User: The target is UPF0102 protein EPO17_02185, from the Patescibacteria group.

Target sequence: MKYVSRENKKTLHMKLFTSKTQKLGELGEDIACKFLKKQGFSIIERNYTKKWGEVDIIAKREGKLHFIEVKSVSCEKGWVSVIHKTSGMGDSYRPEDNMHDLKAKRLAKTIETYLLEKNLPEDISWQFDLATVYIEEETKKGKVEMLEDVIL

Starting binder: MNEELLLKLIKLAMKNGIFLGVKVGGIITSWTYFGDDEEEKEKGVDELAEEMFEKIKDNKELIEQVLEQAKENAIDDEELKEIIKKLKQ

Advisor: All structures and binding outcomes here are computed, and none has been checked by experiment.

User: Characterise the effect of the binder substitution Ile28Leu on binding to the target.

Advisor: Neutral: predicted binding is essentially unaltered. On the binder's second strand, leucine keeps the contact with target Phe35 and the backbone hydrogen bond to Met146, but loses touch with Glu148. Binder Trp31 meanwhile gains contact and a backbone-directed hydrogen bond with target Val80. Either branched hydrophobic residue seems to fit, and the starting design remains the parent.

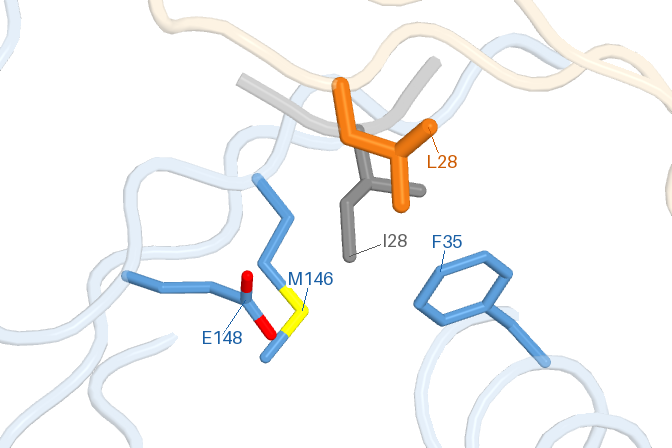
Ile28Leu near target Phe35, Met146 and Glu148, with the old side chain gray, the new one orange and target residues blue. Dashes in these pictures mark polar contacts in a single prediction; only those that persist from model to model count as bonds in the text.

User: Is the Phe19Trp variant going to bind the target worse?

Advisor: No, it is predicted to bind better. In this binder loop, phenylalanine lies against Lys34, Phe35 and Lys38 of a target helix and hydrogen-bonds through the backbone to Gln39. Tryptophan loses that bond but keeps the other contacts and reaches Ile31. Its larger ring probably covers more of the helix's nonpolar surface, including the lysines' hydrocarbon stems. This candidate becomes the parent.

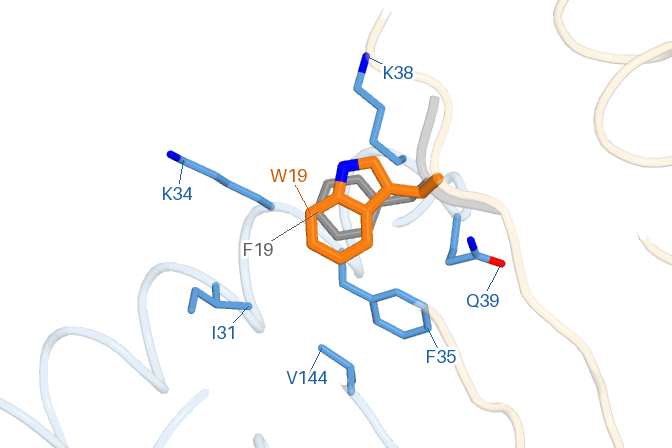
Phe19Trp beside target Ile31, Lys34, Phe35, Lys38 and Gln39.

User: Is Lys23Asn likely to make the binder stickier toward the target?

Advisor: No, predicted binding is about unchanged. Lys23, on the binder's first strand, forms a salt bridge with target Glu148, whereas the shorter, neutral asparagine makes no lasting contact. Binder Ile28 also loses touch with target Phe35. The bridge apparently contributes little, and the parent stays.

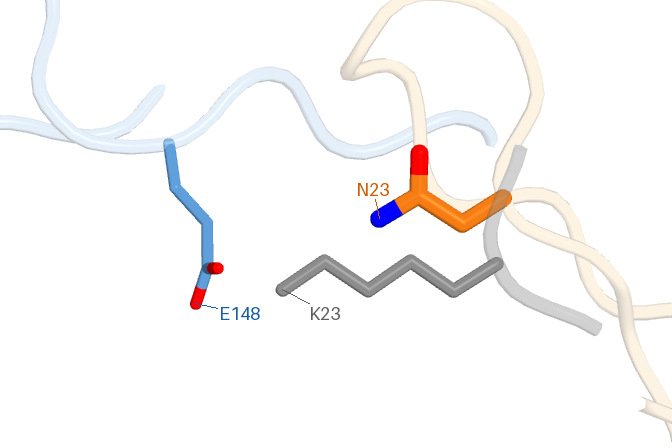
Lys23Asn near target Glu148.

User: Characterise the effect of Gly21Ile together with Lys55Phe.

Advisor: Favourable: predicted binding improves. Neither original residue holds a steady target contact in the parent. Now Ile21, in a loop, nestles against target Phe35 and Gln39, while Phe55, on the second helix, meets target His84. Binder Trp19 loses contact with target Lys34, and binder Glu51 loses its salt bridge to target Lys141. Added nonpolar contact plausibly outweighs those losses, though this candidate cannot apportion the credit. Both substitutions pass into the new parent.

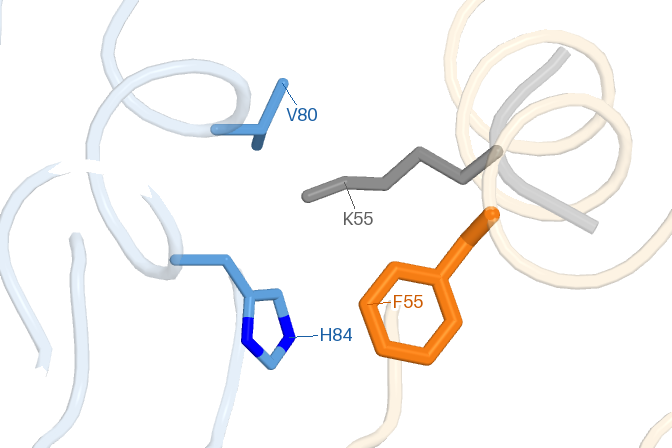
Lys55Phe, part of the paired substitution, near target Val80 and His84.

User: Is the variant with Phe34Leu and Leu48Ala going to bind worse?

Advisor: Yes, far worse in the prediction. Binder Phe34 reaches from a loop to target Leu27, Ile31, Ile135 and the stretch from Lys140 to Gly142. Leucine keeps most of this, including the backbone hydrogen bond to Lys140, but misses Leu27. Ala48, on the second helix, still touches target Lys141, whose salt bridge switches from binder Glu47 to Glu51. Shrinking both side chains may leave the region loosely filled, but neither can be blamed individually. The parent is kept.

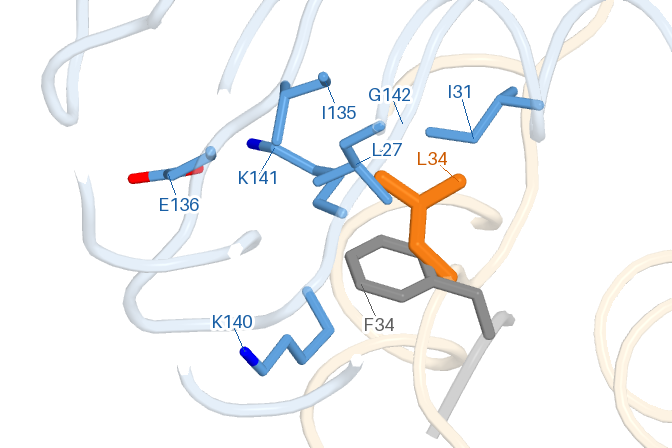
Phe34Leu, part of the paired substitution, among target Leu27, Ile31, Ile135 and Lys140 to Gly142.

User: Is Ile27Thr likely to make the binder stickier?

Advisor: No, it is expected to bind much as before. Ile27, on the second strand, rests against target Glu145, while the smaller, more polar threonine only grazes Met146 and Leu147. That suggests little depends on this side chain, and the parent keeps isoleucine.

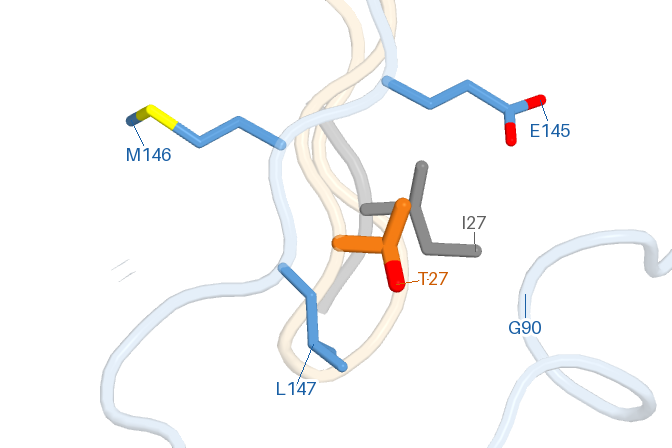
Ile27Thr near target Glu145, Met146 and Leu147.

User: Characterise the effect of Ser30Ala with Thr32Val.

Advisor: Neutral: modelled binding holds about level. Both substitutions remove a hydroxyl from the second strand. Position 30 still touches target Phe35 and hydrogen-bonds to Val144, and position 32 still touches and hydrogen-bonds to Gly142. These bonds run backbone to backbone, which probably explains the tolerance. Binder Trp19 regains target Lys34, but neither substitution is adopted.

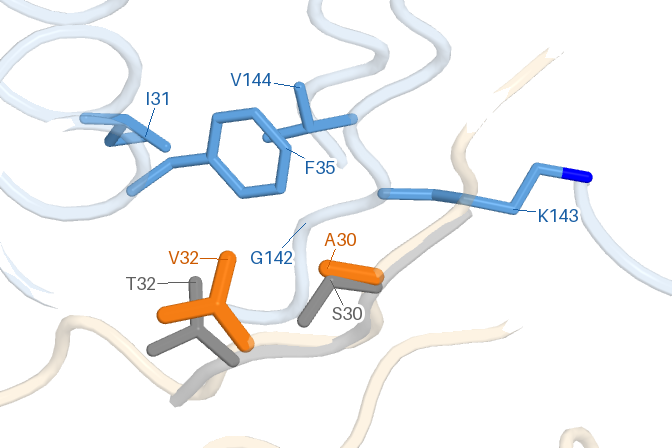
Ser30Ala and Thr32Val facing target Phe35, Gly142 and Val144.

User: Is the variant with Lys23Ile and Glu47Ala going to bind worse?

Advisor: Yes, it is predicted to be much worse. In the parent, binder Lys23 pairs with target Glu148, and Glu47, on the second helix, pairs with target Lys141. Neither replacement can form a salt bridge, and the candidate cannot be placed reliably on the target, so its contacts are unknown. Since Lys23Asn is tolerated, losing Glu47 is a suspect, but isoleucine at 23 or the combination could also be responsible. The parent stands.

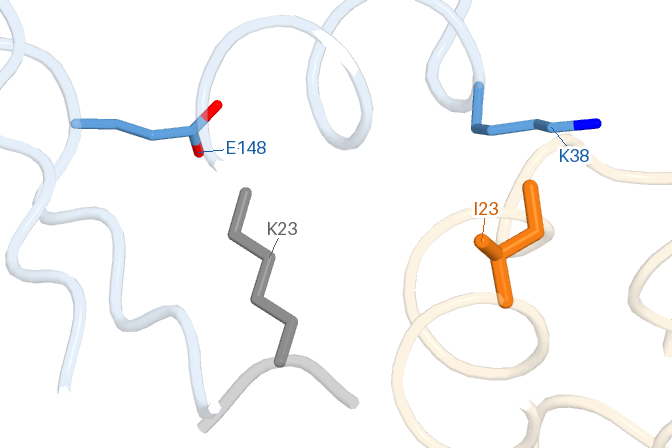
Lys23Ile near target Lys38 and Glu148, with the variant overlaid on the parent's pose.

User: Is Ser30Ala alone likely to make the binder stickier?

Advisor: No, the prediction hardly moves. Alanine preserves serine's contact with target Phe35 and the backbone bond to Val144, and binder Trp19 again picks up target Lys34. The hydroxyl looks dispensable, and the parent is unchanged.

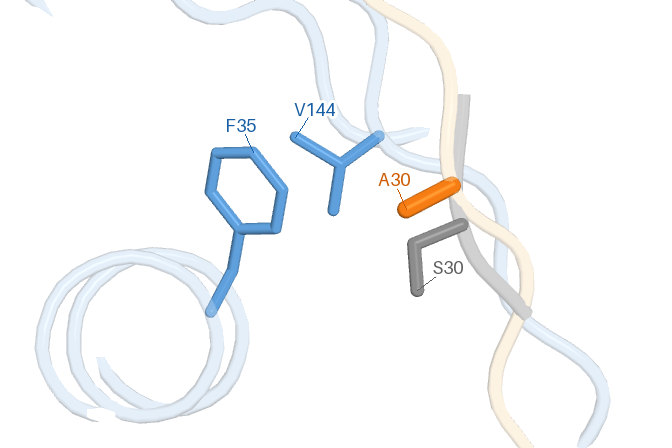
Ser30Ala beside target Phe35 and Val144.

User: Characterise the effect of Ile75Gly.

Advisor: Neutral: computed binding stays about the same. Neither residue at this binder loop position makes a lasting target contact, so removing the side chain has little to disturb at the interface. The parent retains Ile75.

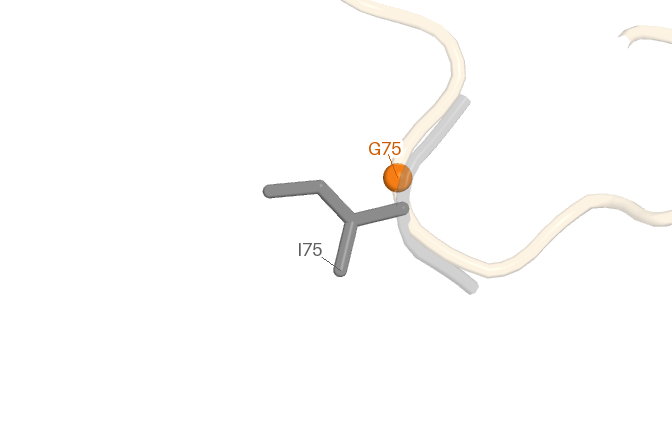
Ile75Gly, with no target residue near enough to be drawn.

User: Is the variant with Ile27Met and Tyr33Trp going to bind worse?

Advisor: No, about equally, according to the prediction. Both sit on the second strand. The flexible methionine keeps target Glu145 and extends to Met146 and Leu147. Tryptophan keeps tyrosine's contact with target Lys140 and adds a hydrogen bond to the backbone of Thr139. Why these additions bring no gain is unclear, and neither substitution is carried forward.

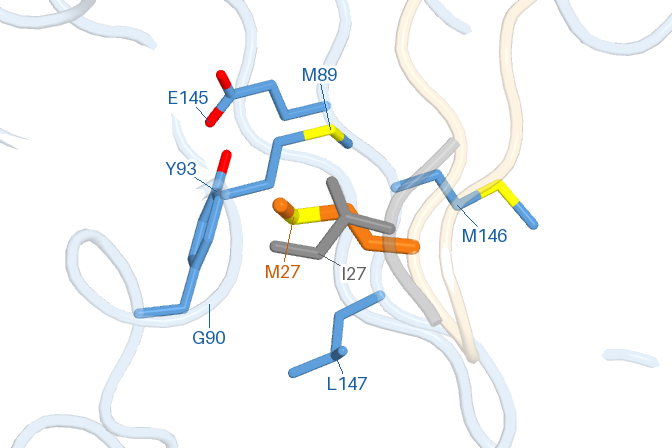
Ile27Met, part of the paired substitution, near target Glu145, Met146 and Leu147.

User: Is Thr32Val alone likely to make the binder stickier?

Advisor: No, predicted binding is similar. Valine has nearly threonine's shape, and both suit a strand. The contact and backbone bond with target Gly142 persist, while binder Trp19 regains target Lys34. Shape seems to matter more than polarity here, and the parent keeps threonine.

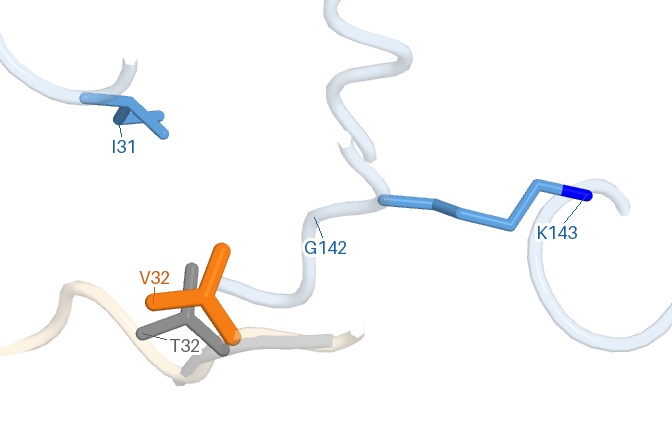
Thr32Val near target Ile31, Gly142 and Lys143.

User: Characterise the effect of Leu48Trp.

Advisor: Strongly unfavourable: predicted binding suffers greatly. Leucine on the second helix touches target Lys141. Tryptophan additionally reaches Val80 and Gly142, and binder Glu51 gains contact with target Ser81. The added contacts do not explain the decline. Possibly the bulky ring crowds the place where this helix meets the target's strand. The parent keeps Leu48.

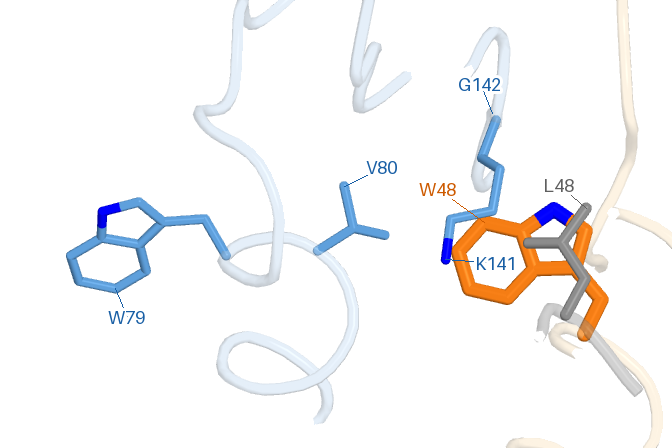
Leu48Trp among target Trp79, Val80, Lys141 and Gly142.

User: Is the Ser30Thr variant going to bind worse?

Advisor: No, it is modelled as about equal. Threonine maintains the contact with target Phe35 and the backbone bond to Val144, and with its extra methyl it also leans against Val144. This strand position appears to accept various small residues, and the parent stays.

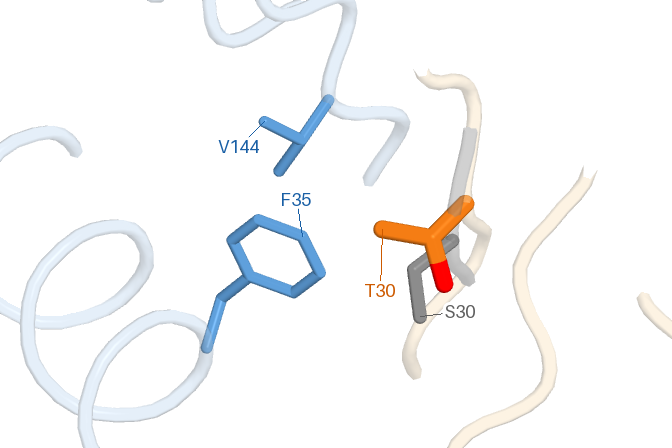
Ser30Thr beside target Phe35 and Val144.

User: Is Phe55Ala likely to make the binder stickier?

Advisor: No, expected binding is about the same. The ring's contact with target His84 disappears, and alanine merely brushes Ser81 and Ile83. Binder Ile21 loses target Gln39, while Trp19 regains target Lys34 and Glu51 recovers its bridge to target Lys141. The ring thus seems unnecessary, which points toward Ile21 as the source of the earlier paired gain, although removing Lys55 could also have helped. The parent keeps Phe55.

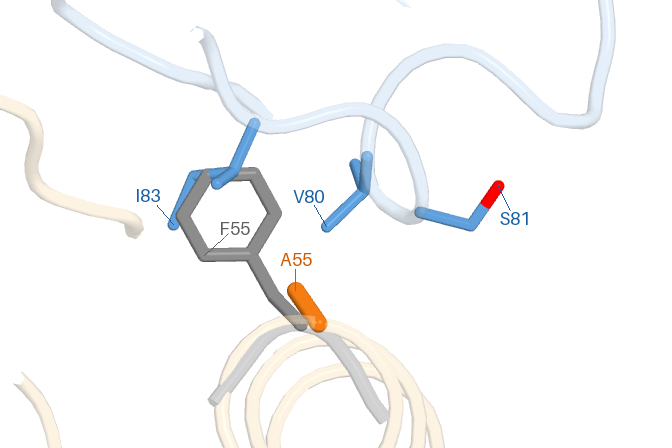
Phe55Ala near target Val80, Ser81 and Ile83, with the parent binder overlaid on the new pose.

User: Characterise the effect of Phe55Val.

Advisor: Neutral: predicted binding is little altered. Valine gives up target His84 and finds no steady partner. Again binder Trp19 regains target Lys34 and Ile21 loses target Gln39. This supports the view that the His84 contact is optional, and the parent is retained.

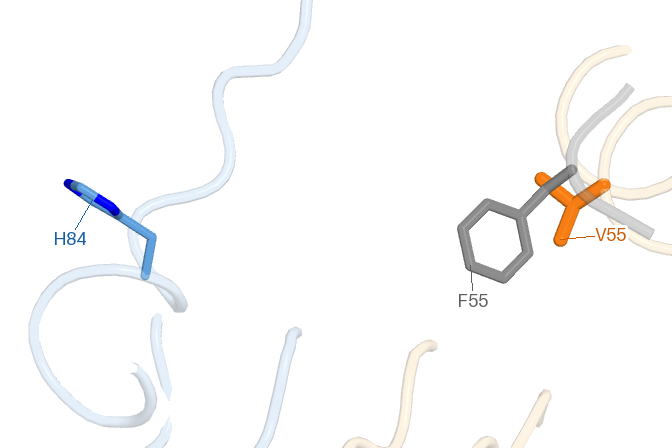
Phe55Val near target His84.

User: Is the Phe34Tyr variant going to bind worse?

Advisor: No, the prediction puts it about level. Tyrosine keeps the loop's contacts with target Leu27, Ile31, Ile135, Lys140 and Lys141, along with the backbone bond to Lys140. It loses Gly142, while binder Glu51 regains its bridge to target Lys141. Preserving the aromatic ring probably keeps this site filled, with room for the hydroxyl. The parent stays.

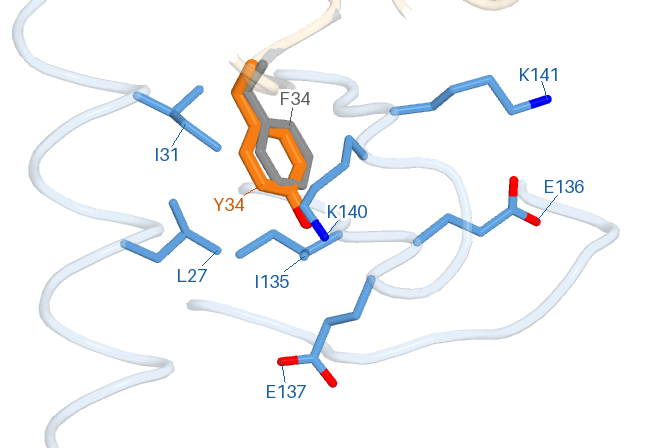
Phe34Tyr among target Leu27, Ile31, Ile135, Lys140 and Lys141.

User: Which design is best overall?

Advisor: The parent carrying Phe19Trp, Gly21Ile and Lys55Phe. It is predicted to bind far better than the starting design, with a confidently modelled interface.

Final binder: MNEELLLKLIKLAMKNGIWLIVKVGGIITSWTYFGDDEEEKEKGVDELAEEMFEFIKDNKELIEQVLEQAKENAIDDEELKEIIKKLKQ

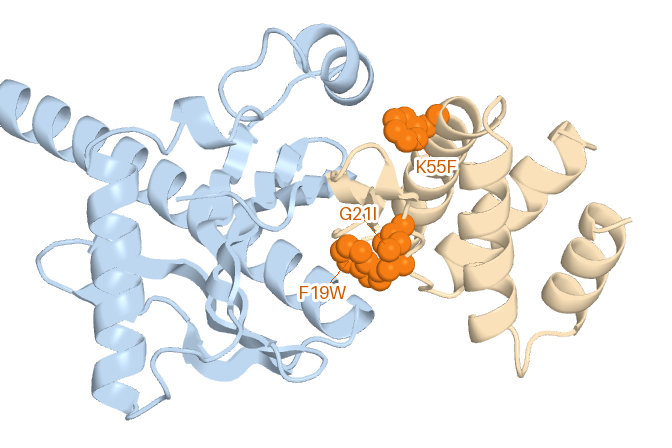
The final complex, with the target pale blue, the binder pale orange and the side chains that differ from the start as orange spheres.

User: What does this target want from a binder?

Advisor: The predictions favor a strand paired with the target's own, with binder positions 28, 30, 32 and 34 making backbone hydrogen bonds to target Met146, Val144, Gly142 and Lys140. Isoleucine or leucine serves at 28, small residues at 30, and threonine or valine at 32.

They also favor nonpolar cover for the target helix around Phe35, with tryptophan at binder position 19 and probably isoleucine at 21. Phenylalanine or tyrosine at 34 suits the patch formed by target Leu27, Ile31 and Ile135. Beside target Lys141, medium-sized Leu48 and acidic Glu47 are the safest choices, though the importance of Glu47 is never isolated. Binder positions 27 and 55 are permissive.

The changes to avoid are tryptophan at 48, shrinking 34 and 48 together, and replacing both Lys23 and Glu47 with nonpolar residues. Extra contacts alone do not guarantee better predicted binding.